Fitting an antibody to the strands of a cupin barrel

A protein surface that mixes hydrophobic side chains with charges of both signs poses a double problem: a binder must cover the greasy parts while finding partners for the polar groups it takes away from water. The target here, a Cupin 2 conserved barrel domain protein from Pseudomonadota, offered such a site, built mostly of strands bearing valines, leucines, arginines and glutamates.

Target sequence: MHRDEFLAALSSEGFNEVVTVTREPNVALDLHAHPFEAKALILEGNLTIRTGRTDDDARTYSAGDVFHLAANIEHSEQYGPEGVSYLVGRK

Starting antibody Fv: VH: QVQLVQSGAEVKKPGASVKVSCKASGYNFIIGAIHWVRQAPGQGLEWMGEIYPQTGHTNYNEKFNTRVTMTRDTSTSTVYMELSSLRSEDTAVYYCVLNKDGPDEPPTTYWGQGTTVTVSS VL: DIQLTQSPSFLSASVGDRVTITCSASTSIHIIEWYQQKPGKAPKLLIYTNSILQSGVPSRFSGSGSGTEFTLTISSLQPEDFATYYCHQRRLGLHTFGQGTKLEIK

Backbone model:
Amino acid sequence: MHRDEFLAALSSEGFNEVVTVTREPNVALDLHAHPFEAKALILEGNLTIRTGRTDDDARTYSAGDVFHLAANIEHSEQYGPEGVSYLVGRK
Amino acid sequence: QVQLVQSGAEVKKPGASVKVSCKASGYNFIIGAIHWVRQAPGQGLEWMGEIYPQTGHTNYNEKFNTRVTMTRDTSTSTVYMELSSLRSEDTAVYYCVLNKDGPDEPPTTYWGQGTTVTVSS
Amino acid sequence: DIQLTQSPSFLSASVGDRVTITCSASTSIHIIEWYQQKPGKAPKLLIYTNSILQSGVPSRFSGSGSGTEFTLTISSLQPEDFATYYCHQRRLGLHTFGQGTKLEIK
Repeated sequence: MHRDEFLAALSSEGFNEVVTVTREPNVALDLHAHPFEAKALILEGNLTIRTGRTDDDARTYSAGDVFHLAANIEHSEQYGPEGVSYLVGRK
Repeated sequence: QVQLVQSGAEVKKPGASVKVSCKASGYNFIIGAIHWVRQAPGQGLEWMGEIYPQTGHTNYNEKFNTRVTMTRDTSTSTVYMELSSLRSEDTAVYYCVLNKDGPDEPPTTYWGQGTTVTVSS
Repeated sequence: DIQLTQSPSFLSASVGDRVTITCSASTSIHIIEWYQQKPGKAPKLLIYTNSILQSGVPSRFSGSGSGTEFTLTISSLQPEDFATYYCHQRRLGLHTFGQGTKLEIK
């Protein structure tokens, strides 16, 4: 998905706050949750999100991929060997 | 409130080294990268590199890669930029910069007050 | 390396004018920021993520563009807007500033 297409989708779906996130290589963020719904477009690098306790619950997102997390969903994050940057809308 | 306080002005001779410190406060120091940006008199902004305080991971502008070293001390919430083999064209104001970005709040930036480094014979 | 070229490098305009500054990238980039720098001061972030105003920035400032071409627009120039403006790109591990656009008020 291209940036402009993604931003238009965010606007139409009521995601009013858009931020940029950049993370260093090979770091993990332990299990946590957010009180907001998040929808994100990966710009560079990759990010693995785990929403459960098994490897089948893990998904890796690369440039052009979109991920979507409902509010209060517990997850962990693993940043790839080049780091990751992404745009995220919140509501 | 977030503050970046840099060490004082330096006067150096060509061939020497300089080490500028940047003490951070008012946020969780290990979150986010600290960048170094310089500005020669009457010139534009030049990105020198970055350090991630949590891991010590660095990325350097290729122009400085053989001469710059960035380090941090998490116990004092301080980052350092050392530039070696100084030349007259290294005369500039050196800034440390925090790009505070993350999924929880809008991005913002904080700039240190700048450190003037003068290289003259 | 990624180069950012700003146009014009120097601009003289009157209070009330609409001003547009362009930033051209040597390759496609995702994220551009715009900074304002007044003499003797550190730069101030105006626009992040291509088009989003930083908190406290007047609504007369706007950003647009994608790919290799980006613009900063001031819709009605005010006396306090004379400054040098920089575009900045944030590729992983490699940041670049444009050479700057010095805006003077007539």

All structures and outcomes here were computed predictions, not laboratory measurements. Residues are numbered sequentially along each chain, without an antibody numbering scheme.

At the start, the heavy-chain loop CDR-H2 lay against target Glu24 and Pro25, while CDR-H3 followed target Val19 to Val21 and reached His34 and Arg90. The light-chain loops met target Arg3, Val18, Thr20, Leu43, Glu44 and Gly83 to Ser85. Each mutant was compared with the parent, meaning the best design up to that point.

With heavy-chain p.Ile31Lys, in CDR-H1, predicted affinity rose. Neither side chain made a lasting contact with the target, but heavy-chain Asp101 gained packing against target Val21, a hydrogen bond to the Thr22 backbone and a salt bridge with Arg23. The benefit was probably indirect, through the seating of CDR-H3. This mutant became the parent.

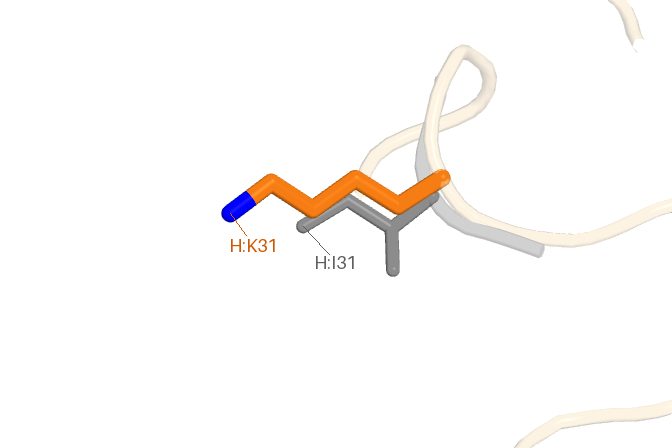
Heavy-chain p.Ile31Lys, with the old side chain gray and the new one orange; target residues, blue in close-ups, are too distant to appear. Here and below, any dashes link polar atoms that lie close in one sampled model; the discussion ignores those that don't recur across predictions.

Heavy-chain p.Asp101Asn, in CDR-H3, was predicted to be severely damaging. Aspartate had engaged target Val21, Thr22 and Arg23, whereas the mutant could not be placed reliably on the target. Asparagine is similar in size but neutral, which suggested that the charge facing Arg23 mattered.

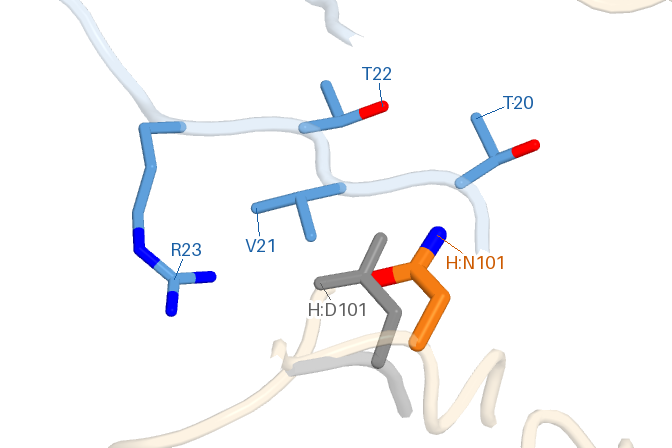
Heavy-chain p.Asp101Asn beside target Thr20 to Arg23.

Light-chain p.Leu92Asn, in CDR-L3, made predicted binding much weaker. Leucine had rested against target Glu44, Gly83 and Val84, with its backbone hydrogen-bonded to Glu44. No trustworthy complex emerged for the mutant; a small polar amide was presumably a poor replacement for that hydrocarbon surface.

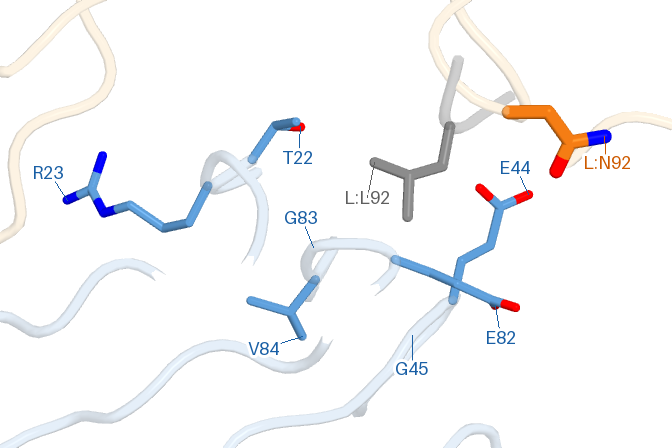
Light-chain p.Leu92Asn near target Glu44, Gly83 and Val84.

Heavy-chain p.Gly102Thr, in CDR-H3, was predicted to be tolerated, with no clear gain. Like glycine, threonine only grazed target Val19, Val21 and Arg23. There seemed to be room for a small side chain but little for it to do, and the parent was kept.

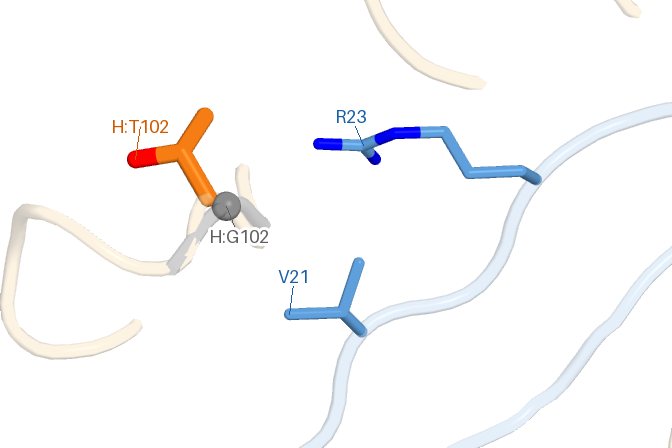
Heavy-chain p.Gly102Thr with target Val21 and Arg23.

With heavy-chain p.Asp101Thr, predicted affinity fell sharply. The model offered no dependable arrangement to replace the contacts with target Val21, Thr22 and Arg23. Threonine can form hydrogen bonds but no salt bridge, again pointing to the carboxylate.

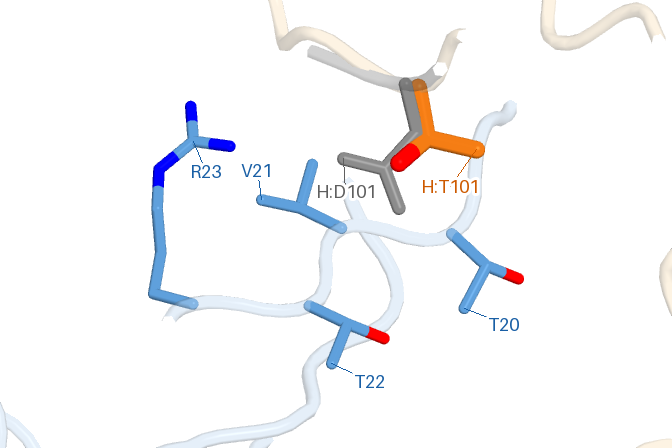
Heavy-chain p.Asp101Thr beside target Thr20 to Arg23.

The pair heavy-chain p.Gly102Thr/light-chain p.Leu92Arg was predicted to be highly damaging, and its position on the target was uncertain. Because the threonine alone had been tolerated, arginine was the likely cause. Its long, charged side chain probably could not reproduce leucine's fit against target Glu44, Gly83 and Val84, even with a glutamate at hand.

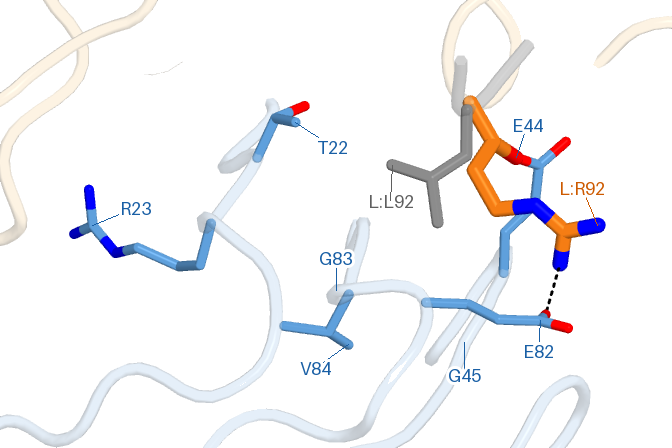
Light-chain p.Leu92Arg near target Glu44, Gly83 and Val84.

Heavy-chain p.Tyr52Trp, in CDR-H2, gave stronger predicted binding. Tyrosine had leaned on target Glu24 alone, while tryptophan covered Thr22, Arg23 and Glu24. A broad indole can lie across backbone and the carbon stems of polar side chains, which plausibly suited this stretch. Light-chain Thr49 also gained a backbone hydrogen bond to target Arg3, and light-chain Leu92 packed against target Ser85. The substitution was carried forward.

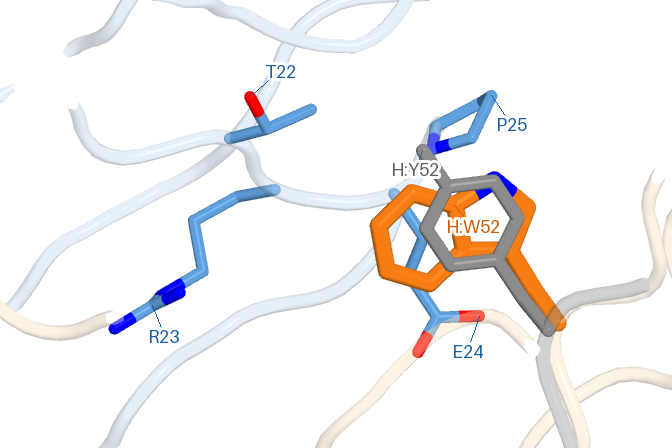
Heavy-chain p.Tyr52Trp with target Thr22 to Pro25.

Light-chain p.Gly93Lys, in CDR-L3, left predicted affinity about level. Glycine had made no persistent contact, and lysine formed a salt bridge with target Glu82. That pairing may only have repaid the cost of desolvating and ordering a flexible side chain. It was not retained.

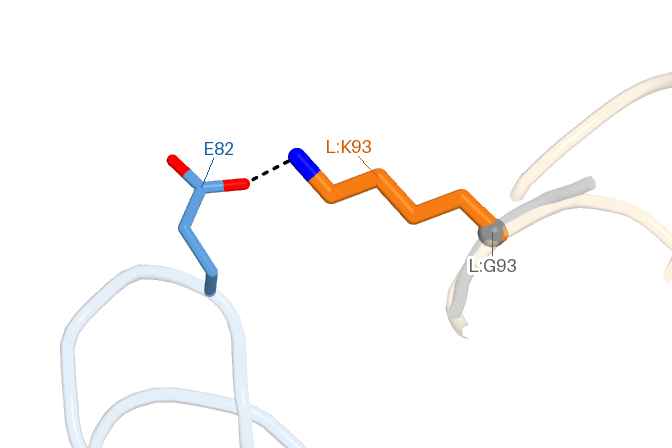
Light-chain p.Gly93Lys with target Glu82.

For light-chain p.Leu92Phe, predicted binding was far weaker. Leucine had fitted against target Glu44, Val84 and Ser85, but the mutant had no reliable placement. Hydrophobicity alone appeared insufficient, perhaps because a rigid ring was too bulky here.

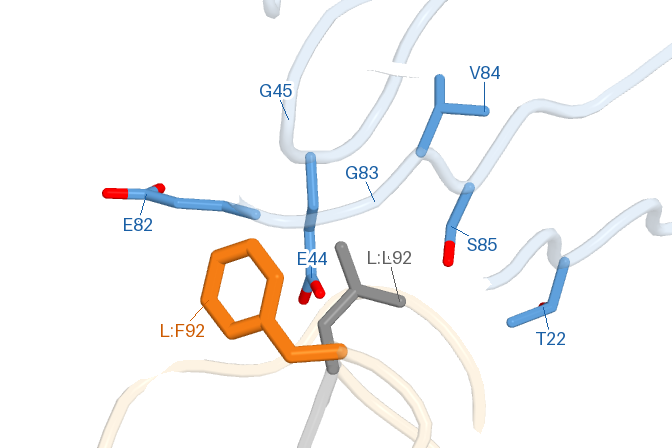
Light-chain p.Leu92Phe near target Glu44, Val84 and Ser85.

The pair heavy-chain p.Gln54Arg/light-chain p.Asn50Asp was predicted to be advantageous. In CDR-H2, glutamine had hardly reached target Glu24 and Val27; arginine packed against both and formed a salt bridge with Glu24. In CDR-L2, aspartate turned simple packing against target Arg3 into a salt bridge. Elsewhere, heavy-chain Asp101 gained a backbone hydrogen bond to target Arg23 and heavy-chain Pro103 met target Val88, while losses included heavy-chain Pro107 against target Val19. Charge matching was a plausible explanation, though neither substitution was tested alone. Both entered the parent.

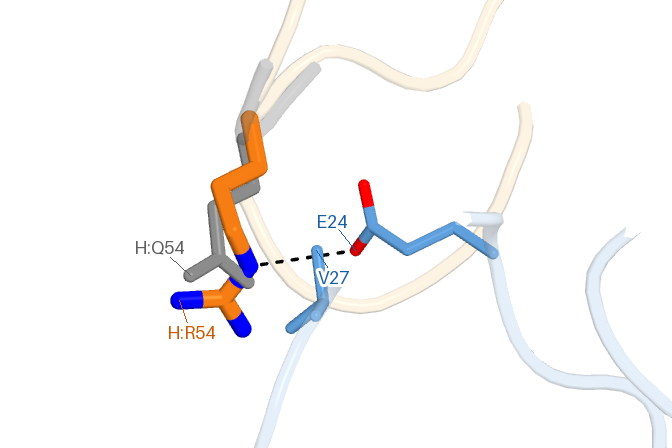
Heavy-chain p.Gln54Arg with target Glu24 and Val27.

When heavy-chain p.Asp101Asn was repeated on this parent, predicted affinity fell. Asparagine kept the backbone-mediated hydrogen bonds with target Thr22 and Arg23, but lost the Val21 packing and exchanged the Arg23 salt bridge for a hydrogen bond. The improved interface may have cushioned the loss this time, but the amide remained a weaker stand-in.

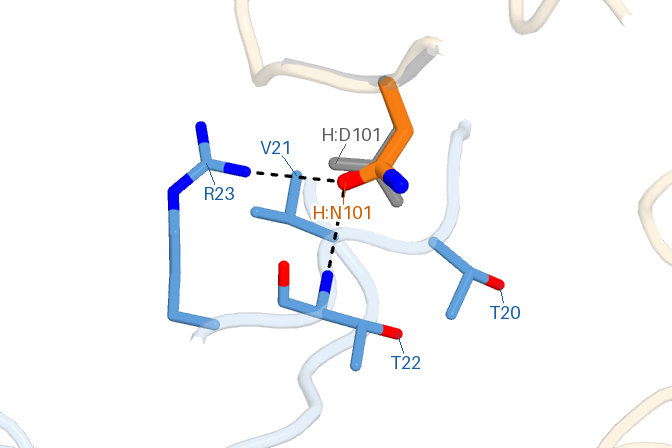
Heavy-chain p.Asp101Asn with target Thr20 to Arg23.

Heavy-chain p.Asp101Asn/light-chain p.Arg91Gln gave weaker predicted binding. The asparagine again gave up target Val21 and the salt bridge with Arg23, while glutamine in CDR-L3 lay against target Glu44 as arginine had. The heavy-chain substitution seemed enough to explain the decline.

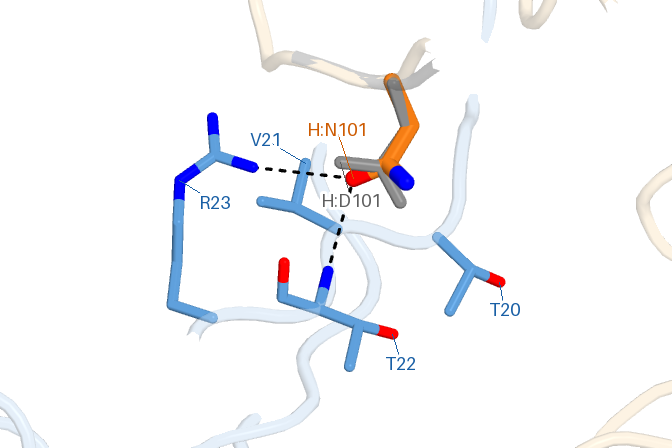
Heavy-chain p.Asp101Asn in the double mutant, beside target Thr20 to Arg23.

With light-chain p.Tyr48Ile/p.Leu92Asn, predicted affinity fell steeply. The framework tyrosine had only brushed target Val18 and Val19, and isoleucine packed against Val19. Asparagine kept the backbone hydrogen bond to target Glu44 but lost all of leucine's packing, and heavy-chain Asp101 lost hydrogen bonds with target Thr22 and Arg23. Its earlier result made the asparagine the likelier cause, although the isoleucine was never tested alone.

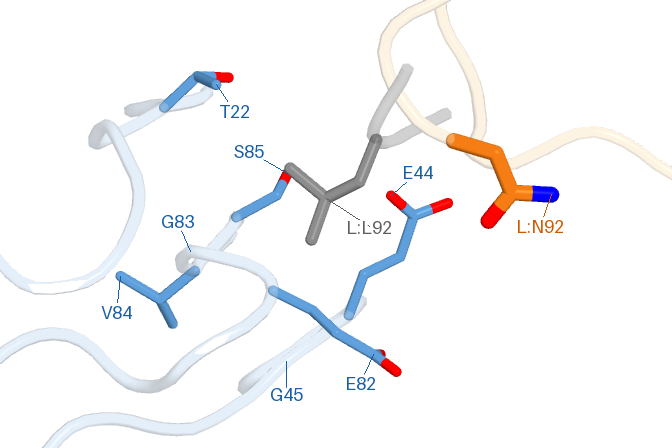
Light-chain p.Leu92Asn near target Glu44, Val84 and Ser85.

Heavy-chain p.Pro103His, in CDR-H3, was predicted to be strongly damaging. Proline had sat against target Val88; histidine instead met Val21 and Arg23, hydrogen-bonding to Arg23 and, through its backbone, to Arg90. Meanwhile heavy-chain Asp104 lost its hold on target Phe36 and Arg90, and heavy-chain Asp101 lost its backbone bond to target Arg23. Proline's ring may have maintained a loop shape worth more than the new contacts.

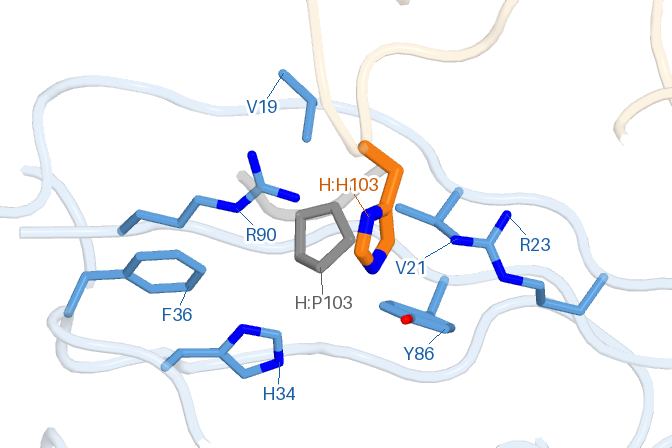
Heavy-chain p.Pro103His among target Val21, Arg23, Phe36 and Arg90.

After heavy-chain p.Ile30Lys, in CDR-H1, predicted binding was essentially unchanged. Both side chains merely skimmed target Glu24, so the added charge made no salt bridge. Heavy-chain Thr55 gained a hydrogen bond to that glutamate without evident benefit, and the parent stood.

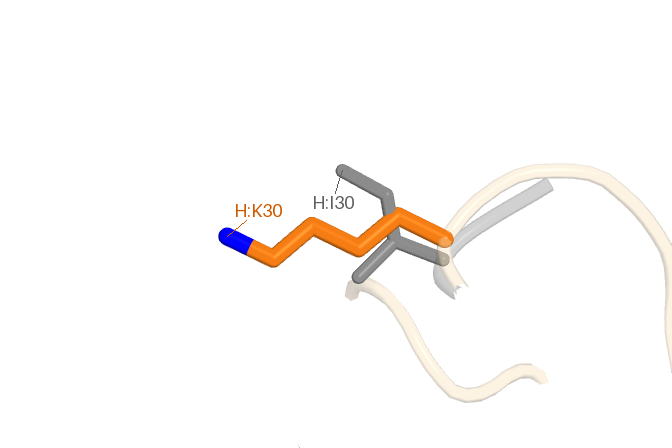
Heavy-chain p.Ile30Lys, with no target residue near enough to be drawn.

Heavy-chain p.Gly102Asp made predicted binding weaker. Of glycine's glancing contacts with target Val19, Val21 and Arg23, only that with Arg23 remained, and heavy-chain Pro103 left target Val88. An unpaired carboxylate near valines may have disturbed the loop where neutral threonine had not.

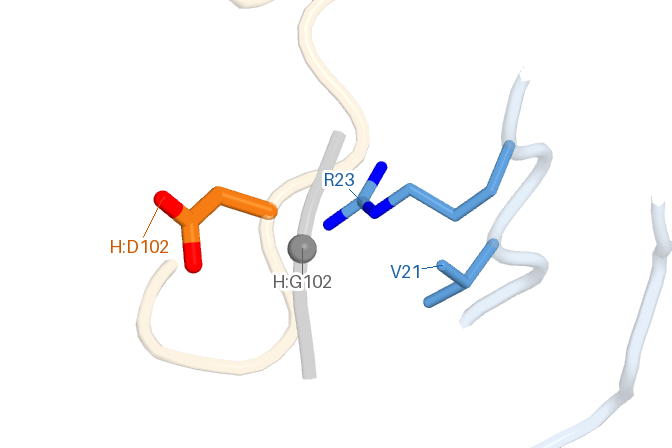
Heavy-chain p.Gly102Asp with target Val21 and Arg23.

The pair heavy-chain p.Gly102Ser/light-chain p.Leu92Ile was predicted to be tolerated, without improving on the parent. Serine touched the target as lightly as glycine had. Isoleucine preserved the backbone bond to target Glu44 and the packing against Glu44, Val84 and Ser85, consistent with a need for an aliphatic group of leucine's size. Neither substitution was kept.

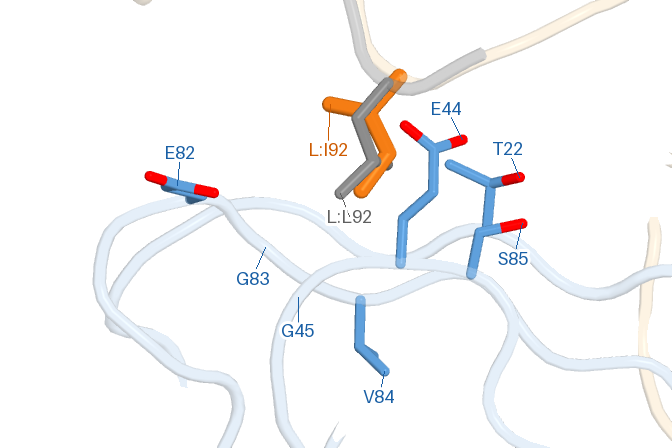
Light-chain p.Leu92Ile near target Glu44, Val84 and Ser85.

The best design overall carried heavy-chain p.Ile31Lys/p.Tyr52Trp/p.Gln54Arg and light-chain p.Asn50Asp. Its interface was modelled with confidence, and its predicted binding was far stronger than that of the starting antibody.

Final sequence: VH: QVQLVQSGAEVKKPGASVKVSCKASGYNFIKGAIHWVRQAPGQGLEWMGEIWPRTGHTNYNEKFNTRVTMTRDTSTSTVYMELSSLRSEDTAVYYCVLNKDGPDEPPTTYWGQGTTVTVSS VL: DIQLTQSPSFLSASVGDRVTITCSASTSIHIIEWYQQKPGKAPKLLIYTDSILQSGVPSRFSGSGSGTEFTLTISSLQPEDFATYYCHQRRLGLHTFGQGTKLEIK

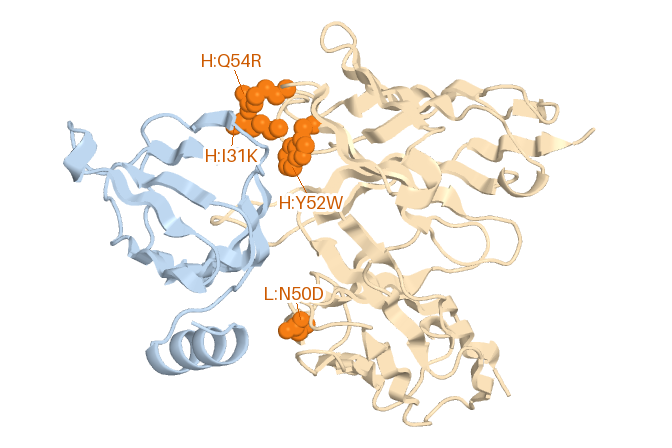
The final complex, with the target pale blue, the binder pale orange and the side chains that differ from the start as orange spheres.

For this target, the predictions favored three anchors: a carboxylate at heavy-chain Asp101 facing target Arg23, proline at heavy-chain position 103 against target Val88, and leucine or isoleucine at light-chain position 92 against target Glu44, Val84 and Ser85. Around these, they favored a broad aromatic at heavy-chain position 52 and, taken together, heavy-chain Arg54 opposite target Glu24 and light-chain Asp50 opposite target Arg3. Heavy-chain Lys31 was also preferred, apparently for an indirect effect.

They disfavored neutral replacements for heavy-chain Asp101, histidine in place of heavy-chain Pro103, and polar, charged or aromatic replacements for light-chain Leu92. Heavy-chain position 102 accepted small neutral residues but not aspartate. Lysines at heavy-chain position 30 and light-chain position 93 brought no predicted gain, so even a new salt bridge was no guarantee of improvement.